The starting design is a helical minibinder of 73 residues, modelled against the helices of the nucleotide exchange factor GrpE.

Target sequence: MKKKMEKRILSDLEKMNVERKRAWKEYEKNYVKQRELDRLMDEGIKNFDELVFYIRETIKAANNLNLAARNSDNKLLYVESTAVRREFKILLNLILVGEEKEEEEKEDGMEVR

Starting design: MSPRVLAYFAPFMTDEERRRVASASPAGQREILFRAGVRVARRLHRDPERAIDRAKSGLSPEQVAELDRLARQ

Backbone model:
């Protein structure tokens, strides 16, 4: 009885993990910018623009998977996507703050755009 | 550079970068910040199992062991 209940709980966790991996693969398979992101990871991030792009796209992926987790009631995917979103948002904010003082005096007053 | 930015990124700087960052030119500080930022991003990327570790907090030891086995595949 106790052993049977524990076996079912473990089977549910296994199913959630399989579905979690599949959800990330499905997002990446269908995402138009995924080839560029893969290139950055393979060849290396070379400048701030590429770093910010990578971080923002990672947050976007996590946001999409967070919604998918709610719709599918997948707790593993929900916790994972929430953590990824939080960690990368902190990184993004601090990168932009650290860069912002140097760029405030140059941006949006004089350049094309 | 703000104290919060420095505190966050300092663990991801080399000893030489930490020593130089306060006196570096704006361009030098930007380069040090960029390099530290890439190191953070790679560490966060390389830890895909961290989310699973957080989910384990509500599980029994037996469930944690089985989840660890599944996560390694």

The binder's first helix rests on a largely nonpolar target patch around L91 and L94. Its third helix runs from target F48 past Y54 to E80, and its fourth reaches L10 and L13. All structures and binding effects described here are computed, not measured. Each mutant is built on the incumbent, the best design so far, and edited positions always belong to the binder.

The first mutant changes Y to W's smaller aromatic relative, F, at position 8, where Y lies against target I90, L91 and L94. Predicted binding is greatly diminished, and no reliable pose emerges. Only a hydroxyl is removed, and the contacts do not explain its importance.

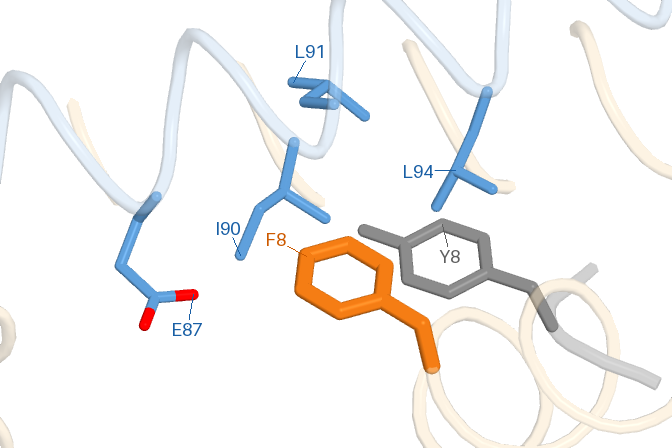
Y to F at position 8 beside target I90, L91 and L94, with the old side chain gray, the new orange and the target blue. These views use one predicted model apiece and draw its polar contacts as dashes; a bond that most other predictions lack is treated as absent in the text.

F to L at position 9 comes with L to I at position 59. The ring covers target L91, L94 and I95, while binder L59 grazes target L13. The pair produces a large predicted loss in binding. The binder cannot be placed with confidence, perhaps because leucine underfills the patch.

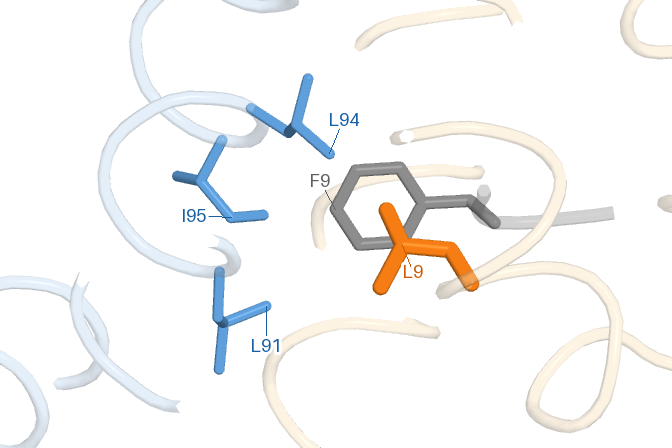
F to L at position 9, laid onto the earlier pose, with target L91, L94 and I95.

R to M at position 4, E to W at 66 and Q to D at 73 replace residues that meet target L94, L10 and, faintly, K21, respectively. This mutant is predicted to bind worse than the incumbent. Binder W66 reaches target L94 and D73 pairs with target K89, but M4 scarcely contributes and Y8 leaves target L91. The first helix's seating may be disturbed.

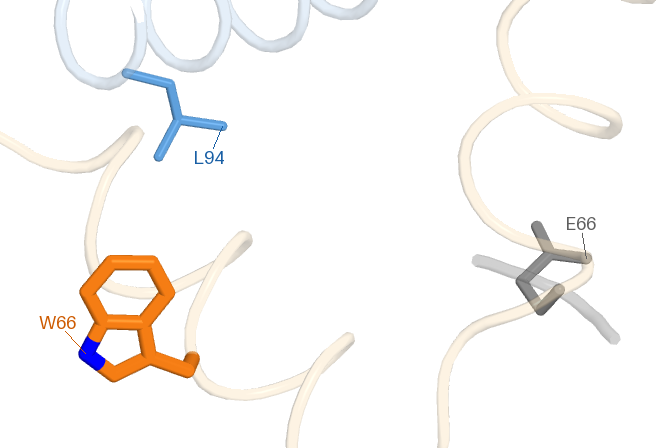
E to W at position 66, with target L94.

P to Q at position 48 replaces a third-helix residue that only brushes target E80. The modelled hold tightens, and this mutant becomes the incumbent. In a shifted pose, binder Q48 meets target Q34 and V84, and H45 hydrogen-bonds to target D38. Removing proline plausibly regularizes the helix while adding reach.

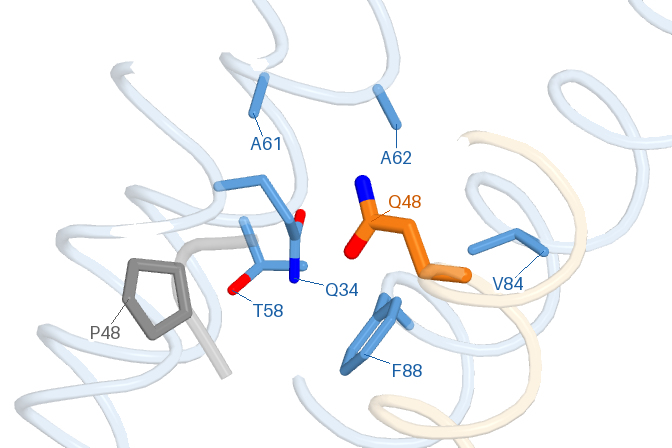
P to Q at position 48, with target Q34, T58 and V84.

L to K at position 44 accompanies I to F at 52. The leucine touches target E87, F88 and L91, the isoleucine target Q34. Computationally this looks like an upgrade, and both edits are carried forward. The pose shifts: binder K44 forms a salt bridge with target E87, and F52 settles among target L65, L77, E80, S81 and V84. Charge pairing, aromatic burial or both could be responsible.

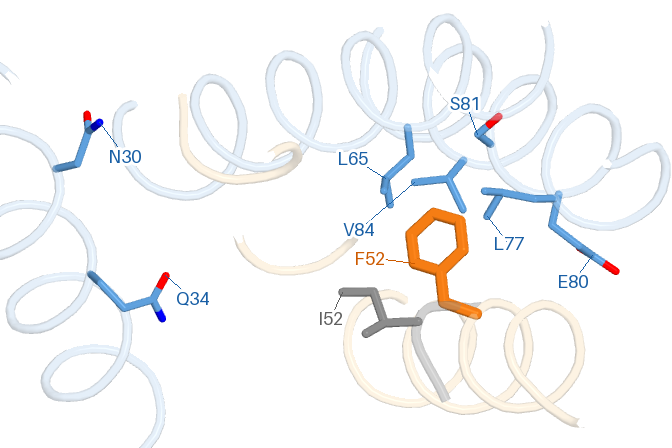
I to F at position 52, with target L65, L77 and V84.

The next mutant combines R to M at position 4, L to N at 33 and F to P at 34. The old residues contact, in turn, target L94; F48 and G98; and the I45 to N47 loop with F48 and L51. The predicted complex seems far more loosely bound, without a dependable pose. Lost nonpolar surface and a proline within the helix are both plausible causes.

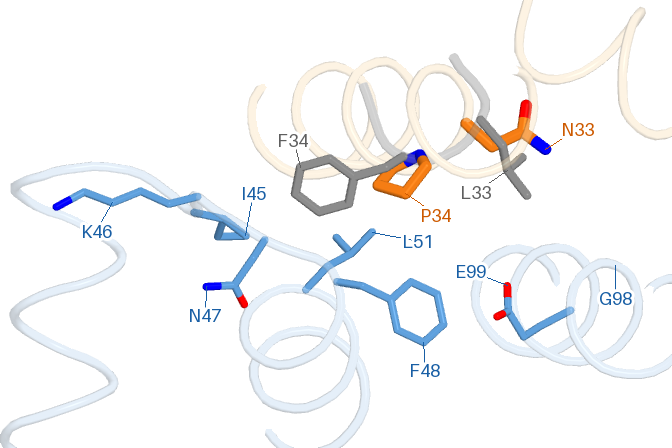
F to P at position 34 and L to N at 33, with target I45, F48, L51 and G98.

V to I at position 5, beside target V97, is paired with F to S at 52, in the site lined by target L65, L77 and V84. Computed binding appears diminished. Binder I5 retains its partner, whereas S52 touches only target Q34 in a shifted pose, making the missing ring the likelier cause.

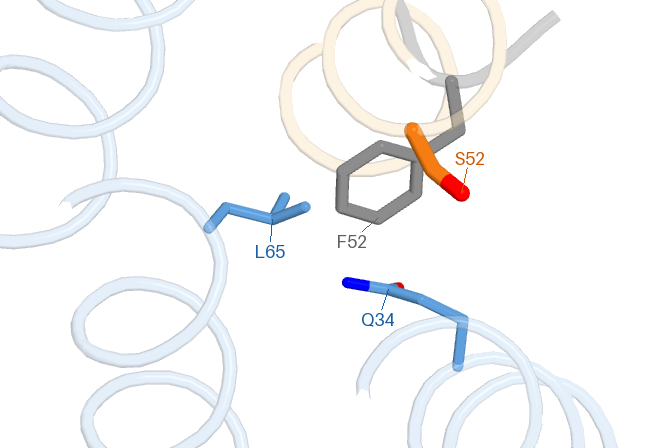
F to S at position 52, with target Q34 and L65.

Q to M at position 29, A to G at 51 and F to Y at 52 alter a residue without a steady partner, one against target E80, and the same ring. They produce no net predicted change, so the incumbent stays. Binder M29 remains free and G51 nearly loses contact, but Y52 keeps the ring's partners, suggesting that either aromatic fits.

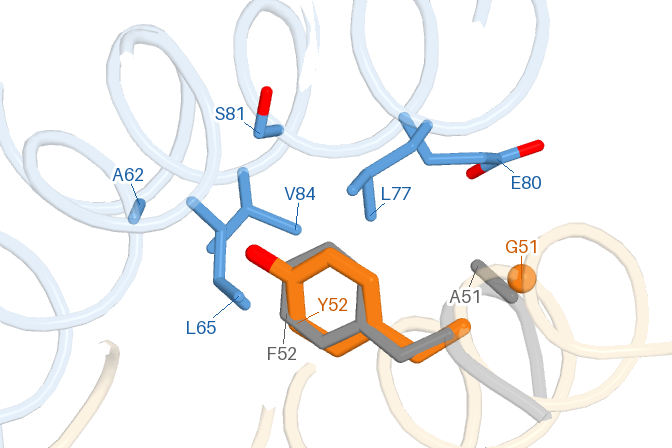
F to Y at position 52 and A to G at 51, with target L65, L77, E80 and V84.

E to R at position 49 and E to F at 66 replace glutamates lacking stable target contacts. In the model this mutant looks neither better nor worse, and it is set aside. Binder R49 forms a salt bridge with target D38, while F66 finds no partner. The pose shifts and F52 loses target L77, so gains and losses may cancel.

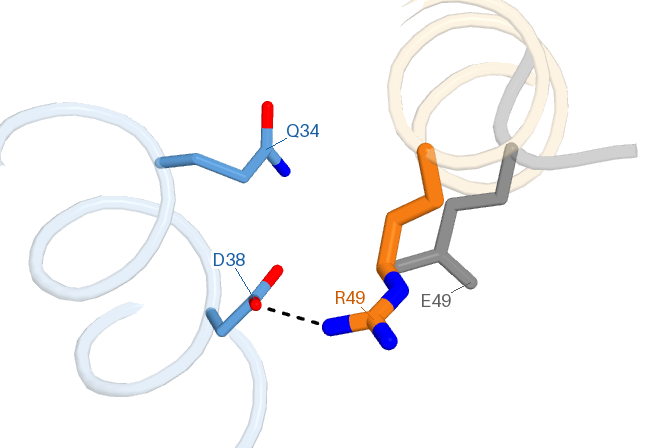
E to R at position 49, with target Q34 and D38.

V to A at position 40 and R to L at 54 change a residue touching target L91 and one salt-bridged to target E80. The predicted hold is essentially unchanged, and neither edit is kept. Binder L54 lies against target L76, L77 and E80, while A40 hardly reaches target L91, possibly trading one nonpolar contact for another.

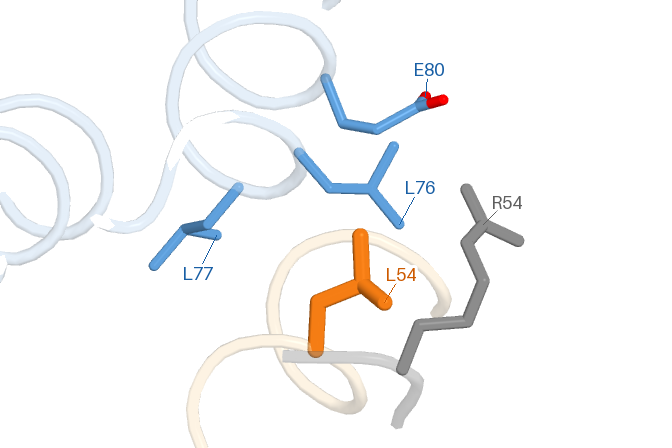
R to L at position 54, with target L76, L77 and E80.

F to K at position 34, K to P at 44 and A to S at 71 affect contacts with the target's I45 loop, its E87 and F88, and its A61, N64 and L65, respectively. The computation indicates a severe downgrade, with no trustworthy pose. A charge on a nonpolar patch or a helix-breaking proline could each account for it.

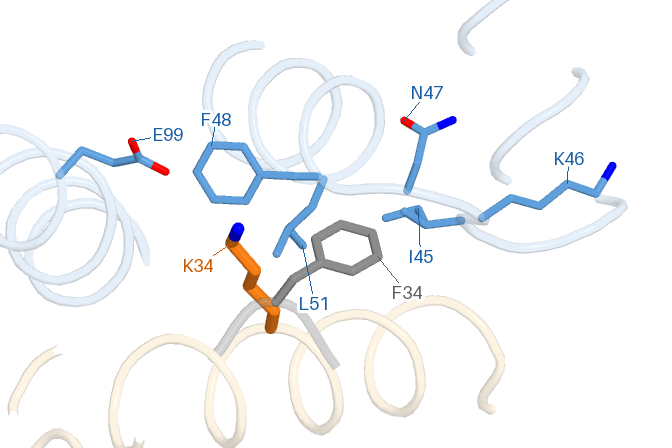
F to K at position 34, with target I45, F48 and L51.

E to D at position 62 shortens a fourth-helix side chain with no lasting target contact. The modelled complex seems just as tightly bound, and the incumbent stands. The aspartate is equally unengaged, which probably explains the indifference.

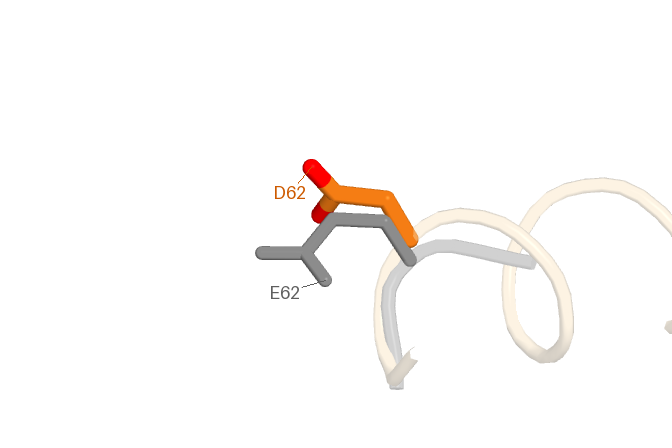
E to D at position 62, with no target residue near enough to draw.

L to T at position 33, A to I at 51 and Q to S at 73 come together. The leucine touches target F48 and G98, the alanine target E80, and the glutamine shares a backbone hydrogen bond with target N64. Predicted binding is diminished. Binder I51 still meets target E80, but T33 disengages and S73 makes only glancing contacts; either loss may matter.

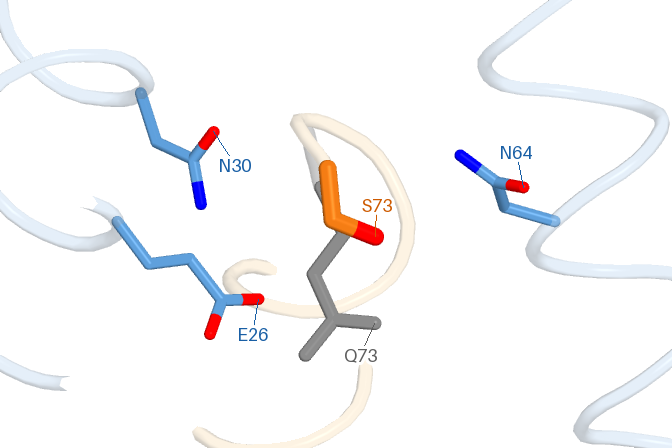
Q to S at position 73, with target E26, N30 and N64.

D to E at position 47, R to L at 54 and K to I at 56 follow. Of the old residues, only the arginine has a steady partner, target E80. The combination produces a predicted gain and becomes the incumbent. In a shifted pose, binder L54 covers target L76, L77 and E80, I56 skims target Y27 and Y31, and E47 sits near the like-charged target E80. Binder H45 also regains target D38. Added nonpolar contact may help, but leucine at 54 brought no net gain in its earlier pairing, so no single edit earns the credit.

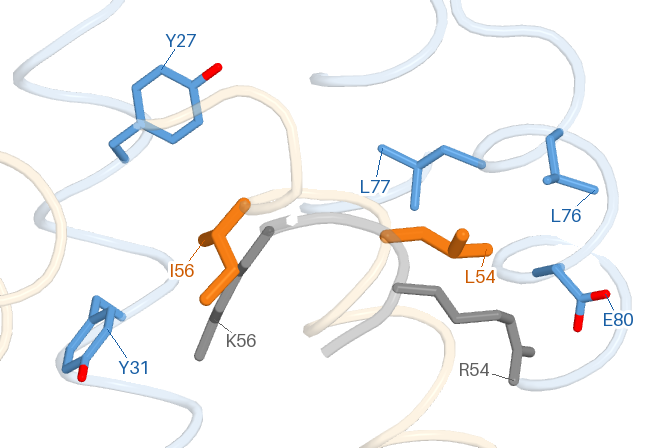
R to L at position 54 and K to I at 56, with target Y27, Y31, L76, L77 and E80.

V to E at position 38, R to L at 42 and L to K at 59 replace residues against target I45, M41 and Y27, respectively. This mutant is predicted to bind far worse. Binder L42 keeps its partner, E38 hydrogen-bonds to the backbone of target I45, and K59 loses contact. Placing charges at formerly nonpolar contacts probably costs more than that bond returns.

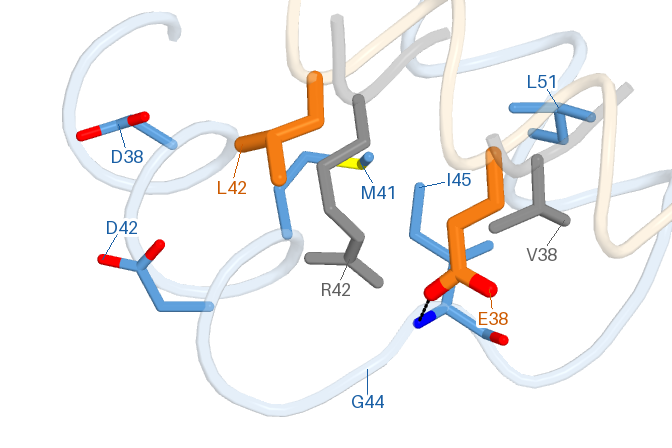
V to E at position 38 and R to L at 42, with target M41, D42 and I45.

H to Q at position 45 is combined with L to R at 54. The histidine touches target L37 and M41 and hydrogen-bonds to target D38 and Y54; the leucine covers target L76, L77 and E80. The computed complex seems much more loosely bound. Binder Q45 touches target D38 and M41 without either hydrogen bond, and R54 merely grazes target L76, so two anchors may weaken at once.

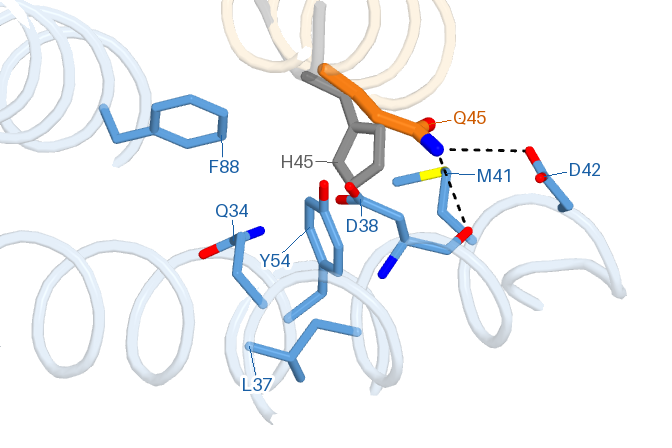
H to Q at position 45, with target L37, D38, M41 and Y54.

The best design overall therefore carries K44, E47, Q48, F52, L54 and I56. It is predicted to bind far better than the start, with a confidently modelled interface.

Final design: MSPRVLAYFAPFMTDEERRRVASASPAGQREILFRAGVRVARRKHREQERAFDLAISGLSPEQVAELDRLARQ

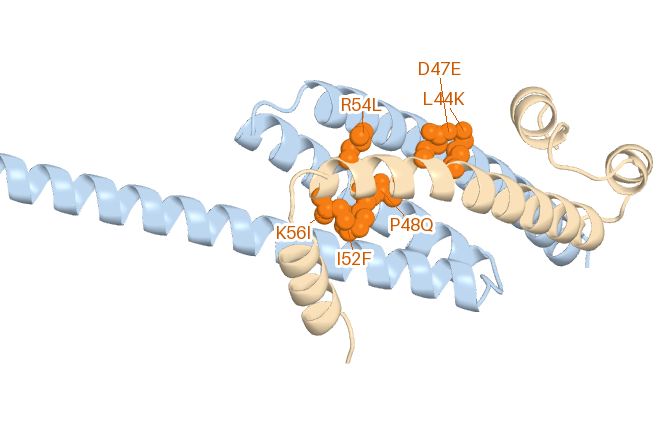
The final complex, with the target pale blue, the binder pale orange and the changed side chains as orange spheres.

The predictions favor a binder that keeps aromatic Y8 and F9 on the target's L94 patch, and nonpolar L33, F34 and V38 around target I45 and F48. Midway along the third helix they favor polar partners: binder K44 for target E87, H45 for target D38 and Y54, and Q48 for target Q34. Further on, they favor an aromatic at position 52, finally beside target N30, Y31 and Q34, and leucine at 54 against target L76 and L77, with binder L59 and L67 near target Y27. Most of these preferences are inferred from combined edits. They argue against prolines within the third helix, charges at nonpolar contacts, and trimming the aromatic anchors, even by the hydroxyl of binder Y8.